The target is the phosphocarrier protein HPr from Actinomycetes, a small bacterial protein that relays phosphate during sugar uptake. The binder is a nanobody of 121 residues, numbered straight along the chain shown.

Target sequence: MAERRVKVGSSVGLHARPANLFCSAAKQQPAKVTIGTADGERGPVDAASILSVMGLGVRSGEEVVLTSSDDADGETAVATLADLLVRDLDSAPA

Starting nanobody: QVQLQESGGGVVGPGGSLRLACAFSGRTSGIYAIAWFRQTPGEERDFVAAIILSGGSTSYGDFVEGRFTITRDNAKNTVNLQMNFLKPEDTADYYCAALIRIRSGIYEFYWGQGTQVTVSS

A model of the two together, with the target as the first chain:
Amino acid sequence: MAERRVKVGSSVGLHARPANLFCSAAKQQPAKVTIGTADGERGPVDAASILSVMGLGVRSGEEVVLTSSDDADGETAVATLADLLVRDLDSAPA
Amino acid sequence: QVQLQESGGGVVGPGGSLRLACAFSGRTSGIYAIAWFRQTPGEERDFVAAIILSGGSTSYGDFVEGRFTITRDNAKNTVNLQMNFLKPEDTADYYCAALIRIRSGIYEFYWGQGTQVTVSS
């Protein structure tokens, strides 16, 4: 499976506004992505589902795991979303 | 426009219960979900709970730990948040929000005015 581990770079974690930006990006990917906490305690959930993502309660600096299909589309999807999450979404262009 | 009115806030001791209500009205046909958030001074709003109006699926923030229950009264256009086993850290302004679909996977948040919940020993 295509997989990336990333620490969330947002200074306020994956709350309503950063979650909306992340989920919008996830919807645009060529493959479905799931997200969960790296310790396995929460998730995985559909990365395009804003309610599920917000329900994870991901904090600033917390490590998450992105997972997708084992093909080029899945690799692109997890790489794109991981790059987005490592950034400070509160100061990122909309 | 959609209009939201929160009620049910107040002061309670630790371990107590409160029931919040969110009455929604106006242009309600586009609402995907009704959600509760909470905010303490100087902090971002934290997700508490949501209910998808189609089908009634619910979601909860991690800190809820099974203590809160969100329900919808379809006949009254009201969403309720039953809060049990309240802790001092639950002290916050609680906001109702309507999530209205702008396009696939993207939502606009419409907020109520908030209701204060205070849990003090």

Everything here, the structures as well as the verdicts on binding, comes out of computation; nothing has been measured at the bench. Whether any of these designs truly binds is unknown.

In its modelled pose, the starting nanobody covers a largely greasy patch of the target, made by helix residues such as Ala16, Ile50, Leu51 and Met54, with polar and positively charged residues around it, including Asn20, Ser24, Lys27 and Arg42. Three binder residues, Tyr32 in CDR1 and Ala50 and Ile52 in CDR2, rest on target Leu51. Ser59 also touches Leu51, and its side chain hydrogen-bonds to that residue's backbone. From the framework, Phe37 lies against Ala16 and Met54, Phe47 against Met54 and Gly55, Glu44 against Val12, and Asp62 against Arg42. In CDR3, Tyr107 covers Ile50 while its backbone hydrogen-bonds to Asn20, and Phe109 meets Ala16.

Each mutant below is compared with the parent, meaning the best design so far.

## Mutant 1: Y32F

**Problem.** Binder residue 32 sits in CDR1. The edit Y32F removes the hydroxyl and keeps the ring. What happens to predicted affinity?

**Solution.** Predicted affinity holds level, and the parent stays as it was. Tyr32 rests on target Leu51, whereas Phe32 has no lasting contact with the target in the model. As the score does not move, the hydroxyl seems to add little here, and the modelled contact with Leu51 may count for less than it appears to.

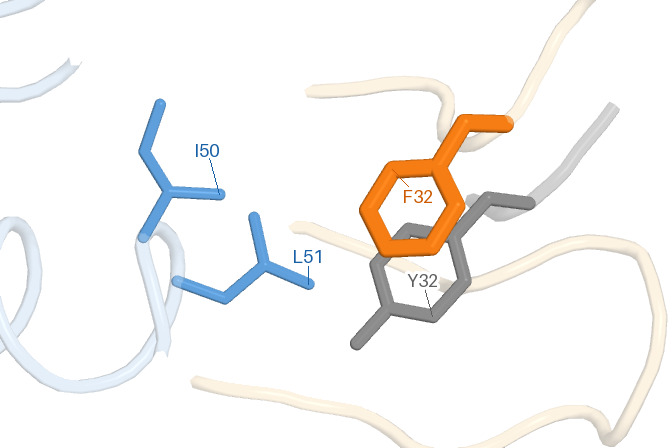
Close-up of Y32F, with the old side chain in gray, the new one in orange, and target residues Ile50 and Leu51 in blue. Throughout, dashed lines are the polar contacts of just the one model drawn; the text goes by what most predictions agree on, which may be fewer bonds.

## Mutant 2: I52E/S59Q/G105L/I106L

**Problem.** Four edits arrive together: I52E and S59Q on the CDR2 side, G105L and I106L in CDR3. Does the calculation prefer the mutant or the parent?

**Solution.** The mutant is favored by the calculation, and all four edits carry forward into a new parent. Glu52 still lies against target Leu51, as Ile52 did. Gln59 gives up Ser59's hydrogen bond to the Leu51 backbone, but touches both Leu51 and Ser52 and hydrogen-bonds to Ser52. Leu105 rests on Ser24, Lys27 and Gln28, where Gly105 made only marginal contact, and Leu106 settles on Asn20. The backbone of binder Arg45 also gains a hydrogen bond to His15. Larger side chains at 59 and 105 plausibly cover more of the target, but the four edits cannot be separated here.

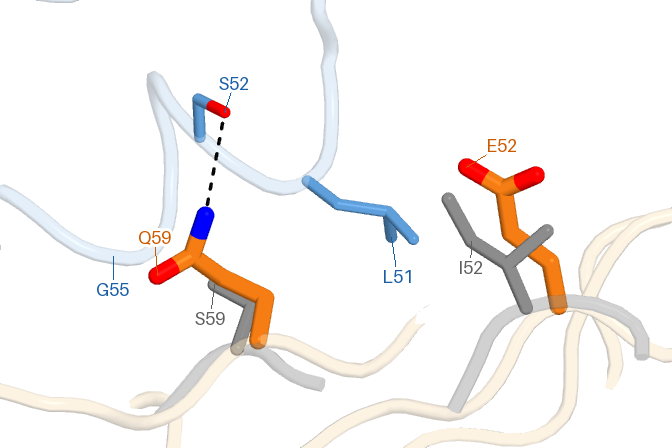
Close-up of S59Q and I52E, with target residues Leu51, Ser52 and Gly55.

## Mutant 3: Y32F

**Problem.** The parent now has a different CDR2 and CDR3 around it. Put the same CDR1 edit, Y32F, to this new parent. Where does predicted affinity go?

**Solution.** It stays about where it was, so Tyr32 is kept. This time Phe32 does rest on target Leu51, just as Tyr32 does. The backbone hydrogen bond from binder Arg45 to His15 disappears, at no visible cost. An aromatic ring without the hydroxyl appears to serve equally well at this position.

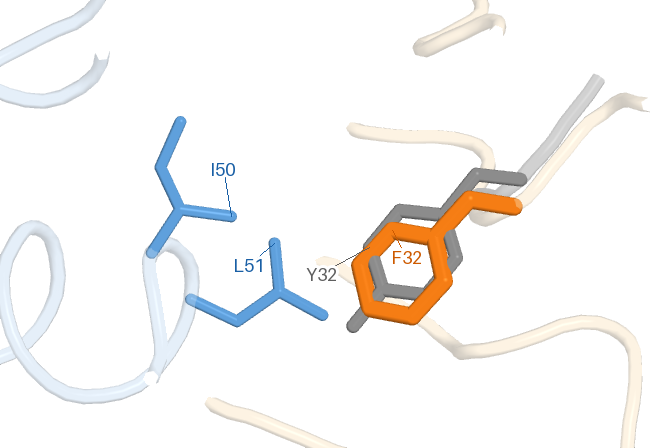
Close-up of Y32F in the new parent, with target residues Ile50 and Leu51.

## Mutant 4: L105G

**Problem.** Residue 105 lies in CDR3. L105G strips its side chain away, restoring the starting residue at this one position. How does the mutant compare?

**Solution.** The calculation sees no real difference, and the parent keeps Leu105. Leu105 lies over target Ser24, Lys27 and Gln28; Gly105 only grazes Asn20, Ser24 and Lys27. Losing those contacts without a penalty suggests that they contribute little to the prediction, perhaps because a greasy side chain gains little from polar and charged neighbors. It also suggests that Leu105 alone does not account for the earlier four-edit gain.

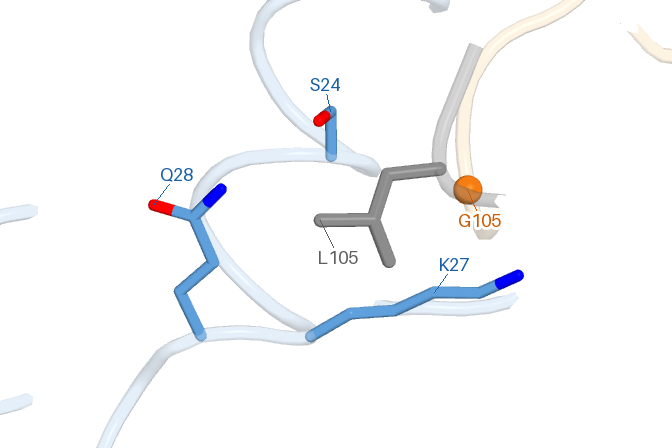
Close-up of L105G, with target residues Ser24, Lys27 and Gln28.

## Mutant 5: Y107N

**Problem.** Residue 107 is in CDR3, facing the target helices. Y107N exchanges a large aromatic side chain for a small polar one. Is this favored?

**Solution.** It is disfavored by the calculation, and the edit is dropped. The backbone hydrogen bond from residue 107 to target Asn20 survives, but the side chain's contact with Ile50 does not. Nearby, Leu99 loses Ile50 and Leu106 loses Asn20, while the backbone of Leu105 picks up a hydrogen bond to Ser24. The likely reason for the fall is that a small polar side chain cannot replace an aromatic one against greasy Ile50.

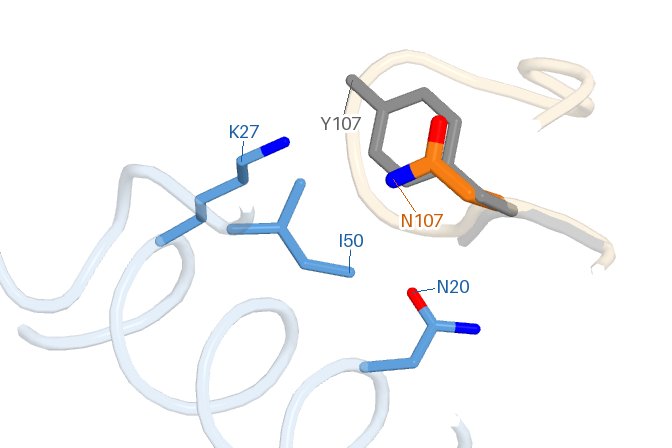
Close-up of Y107N, with target residues Asn20, Lys27 and Ile50.

## Mutant 6: Y32E/A33I/E52K/Y107F

**Problem.** Now four positions change at once: Y32E and A33I in CDR1, E52K in CDR2 and Y107F in CDR3. What becomes of predicted affinity?

**Solution.** It falls a long way, and the parent stands. In the parent, Tyr32, Ala33 and Glu52 all meet target Leu51, while Tyr107 covers Ile50 and bonds to Asn20 through its backbone. For the mutant, the model finds no placement it can trust, so there are no new contacts to interpret. Putting a charged residue at 32, beside greasy Leu51, is one plausible source of trouble, but the edits came together and none can be singled out.

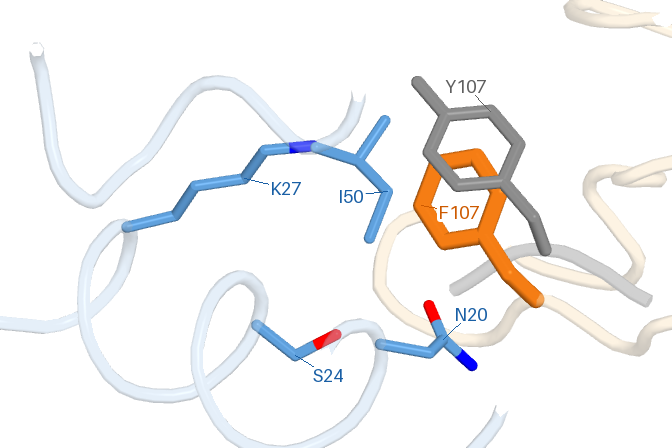
Close-up of Y107F from this four-edit mutant, with target residues Asn20, Ser24, Lys27 and Ile50.

## Mutant 7: F109Y

**Problem.** Residue 109 sits near the end of CDR3. F109Y keeps the ring and adds a hydroxyl. Does the extra polar group help?

**Solution.** Predicted affinity falls, so Phe109 remains. Phe109 touches target Ala16, Ile50 and Met54. Tyr109 keeps Ala16 and its side chain gains a hydrogen bond to that residue's backbone, but contact with Ile50 and Met54 is lost. Leu106 also lets go of Asn20, while the backbone of Leu105 gains a bond to Ser24. It seems that the new hydrogen bonds do not repay the greasy contact given up.

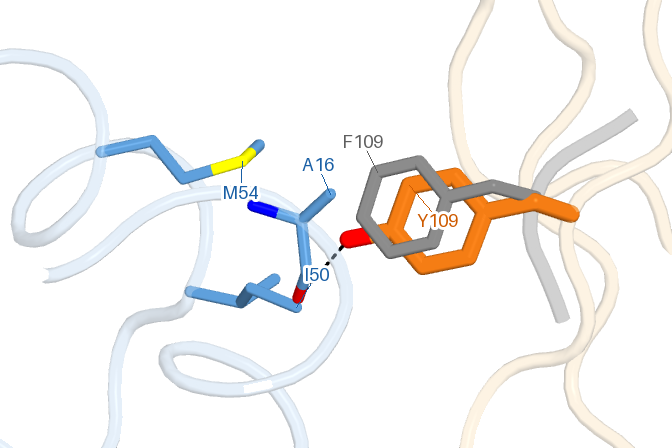
Close-up of F109Y, with target residues Ala16, Ile50 and Met54.

## Mutant 8: E52D/Q59E/L105I/L106P

**Problem.** The four positions that changed together earlier change again: E52D, Q59E, L105I and L106P. Does this second set suit the target?

**Solution.** This mutant is strongly disfavored by the calculation, and none of its edits is kept. The parent's Glu52 rests on target Leu51, Gln59 touches Leu51 and Ser52 and hydrogen-bonds to Ser52, Leu105 covers Ser24, Lys27 and Gln28, and Leu106 meets Asn20. The mutant has no dependable modelled pose to set against this. Several edits are modest in size or chemistry, and the contacts do not reveal which of them, or which combination, does the damage.

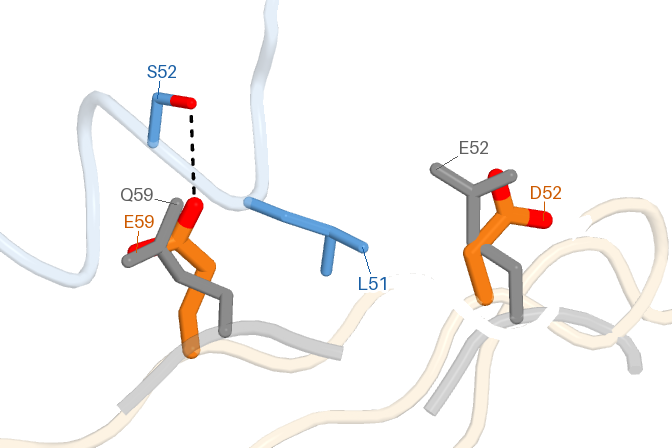
Close-up of Q59E and E52D, with target residues Leu51 and Ser52.

## Mutant 9: Y107Q

**Problem.** Return to CDR3 residue 107 with a longer polar side chain. Can Y107Q stand in for the tyrosine?

**Solution.** Predicted affinity drops sharply, and Tyr107 is retained. The parent's contact with target Ile50 and its backbone bond to Asn20 have no reliable counterpart, because the mutant's pose is not settled. Glutamine is longer than asparagine but is still polar and lacks a ring, which probably makes it a poor partner for Ile50.

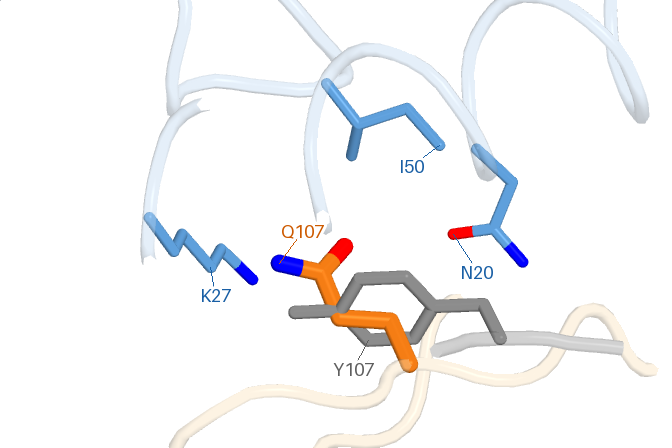
Close-up of Y107Q, with target residues Asn20, Lys27 and Ile50.

## Mutant 10: Y107F

**Problem.** At the same position, Y107F keeps the ring and removes only the hydroxyl. What does the calculation say?

**Solution.** It rates mutant and parent about equal, and Tyr107 stays. Phe107 repeats both of the parent's contacts: its ring lies on target Ile50 and its backbone hydrogen-bonds to Asn20. The ring, not the hydroxyl, therefore looks like the important feature. This also makes Y107F an unlikely sole cause of the large fall in the earlier four-edit mutant that contained it.

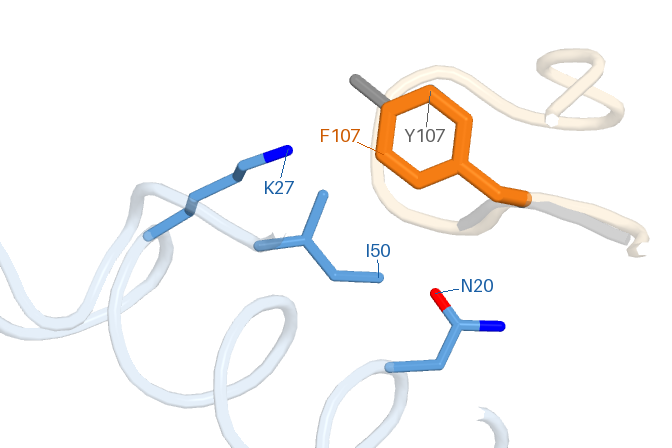
Close-up of Y107F as a single edit, with target residues Asn20, Lys27 and Ile50.

## Mutant 11: L99F/S104T/L105V/Y107N

**Problem.** Four CDR3 edits come together: L99F, S104T, L105V and Y107N. Is the reshaped loop an improvement?

**Solution.** No: predicted affinity falls by a large margin, and the parent is unchanged. In the parent, Leu99 and Tyr107 both touch target Ile50, Leu105 covers Ser24, Lys27 and Gln28, and Ser104 just reaches Lys27. The mutant gives no trustworthy pose. Y107N was already unfavorable alone, so it may well contribute, but the share of the other three remains unknown.

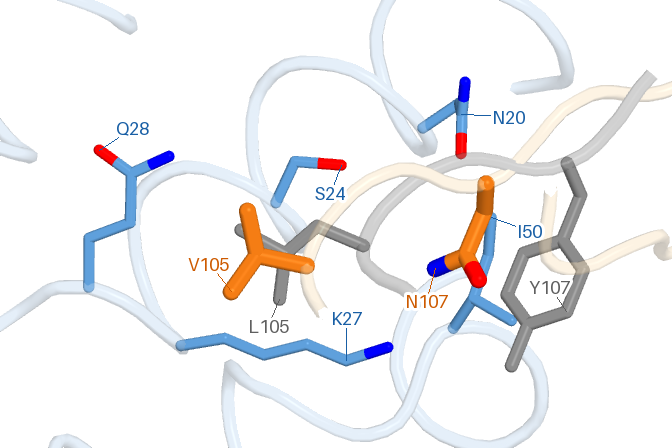
Close-up of L105V and Y107N, with target residues Asn20, Ser24, Lys27, Gln28 and Ile50.

## Mutant 12: R103P

**Problem.** Residue 103 is in CDR3. R103P replaces a long, positively charged side chain with a compact, uncharged one. Does predicted affinity respond?

**Solution.** It rises, and Pro103 joins the parent. Neither Arg103 nor Pro103 has a lasting contact with the target. Elsewhere, Leu106 gains contact with target Leu21, while the backbone bond from binder Arg45 to His15 is lost. These small changes do not clearly explain the gain; an effect on the loop itself is possible, but the contacts cannot show it.

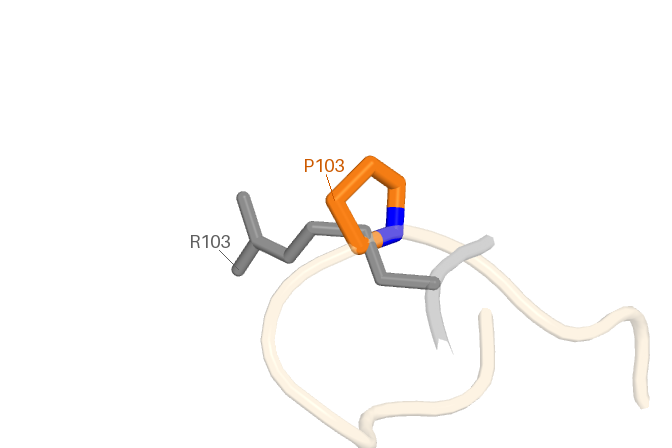
Close-up of R103P, where no target residue is close enough to be drawn.

## Mutant 13: L105Y/L106H/Y107D/F109M

**Problem.** Four CDR3 positions change together: L105Y, L106H, Y107D and F109M. How does this mutant fare against the parent carrying Pro103?

**Solution.** It is heavily disfavored by the calculation, and all four edits are left behind. The parent's Leu105 covers target Ser24, Lys27 and Gln28, Leu106 meets Asn20, Leu21 and Ser24, Tyr107 lies on Ile50, and Phe109 reaches Ala16, Asn20 and Ile50. No firm pose replaces them. The set removes both aromatic rings at 107 and 109 and puts a negative charge at 107, a plausible mismatch for Ile50, though the blame cannot be divided.

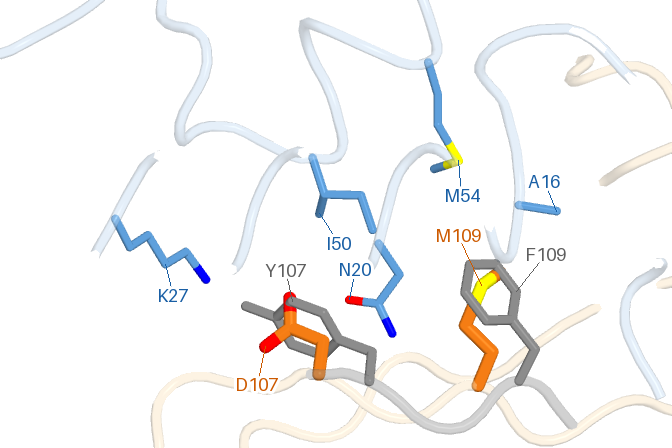
Close-up of Y107D and F109M, with target residues Ala16, Asn20, Lys27, Ile50 and Met54.

## Mutant 14: F109A

**Problem.** F109A trims CDR3 residue 109 down to a methyl group. How much does the ring matter?

**Solution.** A great deal, by this prediction: affinity falls steeply, and Phe109 stays. Its ring touches target Ala16, Asn20 and Ile50, and the alanine mutant has no confidently modelled arrangement. Alanine is probably too small to fill the space of the ring.

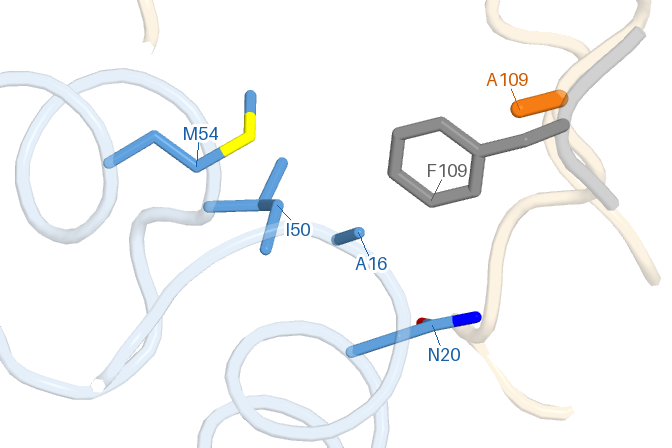
Close-up of F109A, with target residues Ala16, Asn20, Ile50 and Met54.

## Mutant 15: Y32L

**Problem.** Back in CDR1, Y32L keeps a greasy side chain but gives up the aromatic ring. Is greasiness enough?

**Solution.** Apparently not: predicted affinity falls, and Tyr32 is kept. Tyr32 rests on target Leu51, while Leu32 only grazes Ile50. The model also moves binder Arg101 away from target Lys27, easing a repulsion between like charges, yet the mutant still loses. An aromatic side chain seems to suit this position better than a branched one.

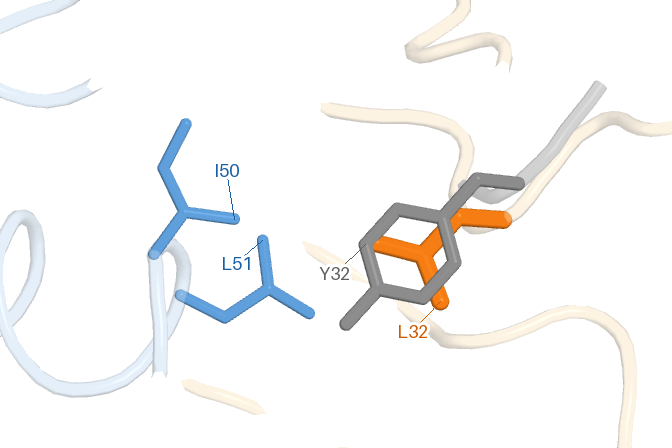
Close-up of Y32L, with target residues Ile50 and Leu51.

## Mutant 16: Y107N

**Problem.** Y107N is put to the parent that now carries Pro103. Does the altered loop tolerate asparagine?

**Solution.** It does not; the mutant is strongly disfavored by the calculation, a larger fall than before. Asn107 keeps the backbone hydrogen bond to target Asn20 but again loses Ile50, and the backbone bond from binder Ser104 to Ser24 goes too. The bond to Asn20 evidently cannot make up for the missing aromatic contact.

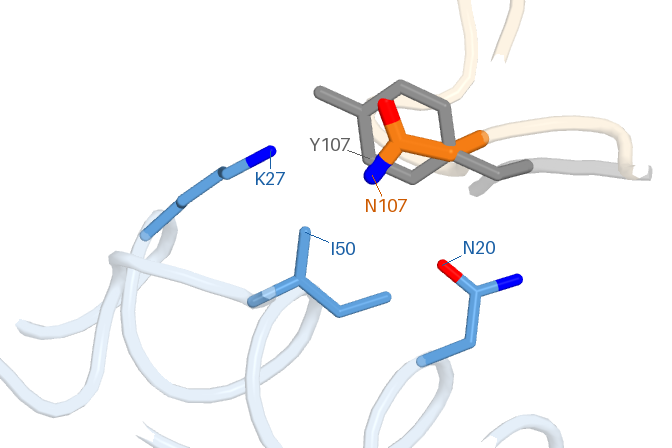
Close-up of Y107N in the Pro103 parent, with target residues Asn20, Lys27 and Ile50.

## Mutant 17: R101P

**Problem.** Residue 101 is another CDR3 arginine. R101P removes its positive charge and long side chain. Which design does the calculation prefer?

**Solution.** The mutant: predicted affinity rises, and Pro101 is carried forward. Arg101 sits near target Lys27, positive facing positive, whereas Pro101 has no lasting contact. The gain plausibly comes from removing that repulsion, although the change to proline may also affect the loop.

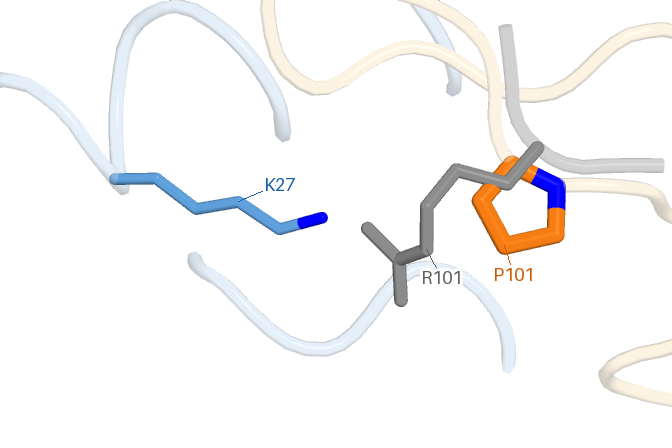
Close-up of R101P, with target residue Lys27.

## The final design and what the target wants

The last mutant is the overall best, and its predicted affinity is far above that of the starting design. It carries I52E, S59Q, G105L, I106L, R103P and R101P. Confidence in its modelled interface is only moderate.

Final nanobody: QVQLQESGGGVVGPGGSLRLACAFSGRTSGIYAIAWFRQTPGEERDFVAAIELSGGSTQYGDFVEGRFTITRDNAKNTVNLQMNFLKPEDTADYYCAALIPIPSLLYEFYWGQGTQVTVSS

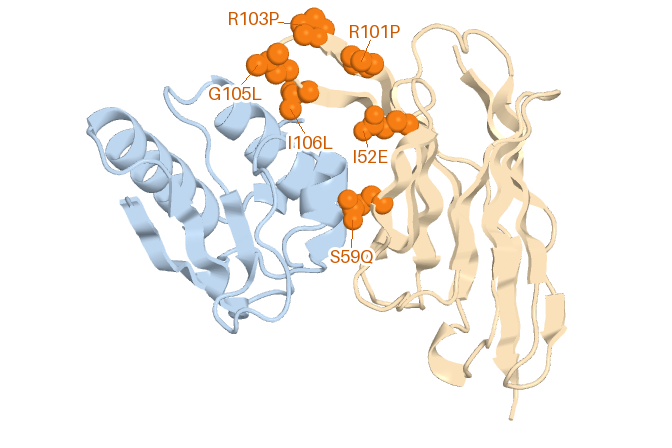
The whole final complex, with the target in pale blue, the binder in pale orange, and side chains that differ from the start as orange spheres.

The predictions favor a binder that sets aromatic rings against the target's greasy helix surface. Position 107 needs a ring over Ile50: Tyr and Phe score alike, while Asn and Gln lose even where the backbone bond to Asn20 persists. Position 109 favors Phe, near Ala16 and Ile50; Tyr is worse and Ala much worse. Position 32, by Leu51, accepts Tyr or Phe but not Leu.

Near Lys27, the predictions favor avoiding a positive charge at 101. Proline is favored at both 101 and 103, though the reason at 103 is unclear. Leu105 is optional, since Gly does equally well. Glu52, Gln59 and Leu106 belong to a favorable set, but their separate worth is untested. Phe37, Glu44, Phe47, Ala50 and Asp62 keep their places at the modelled interface and were never varied, so their importance is an open question.

The broader caution is that a new hydrogen bond does not reliably repay lost greasy contact, as Tyr109 shows, and that contacts alone can mislead, as Leu105 shows.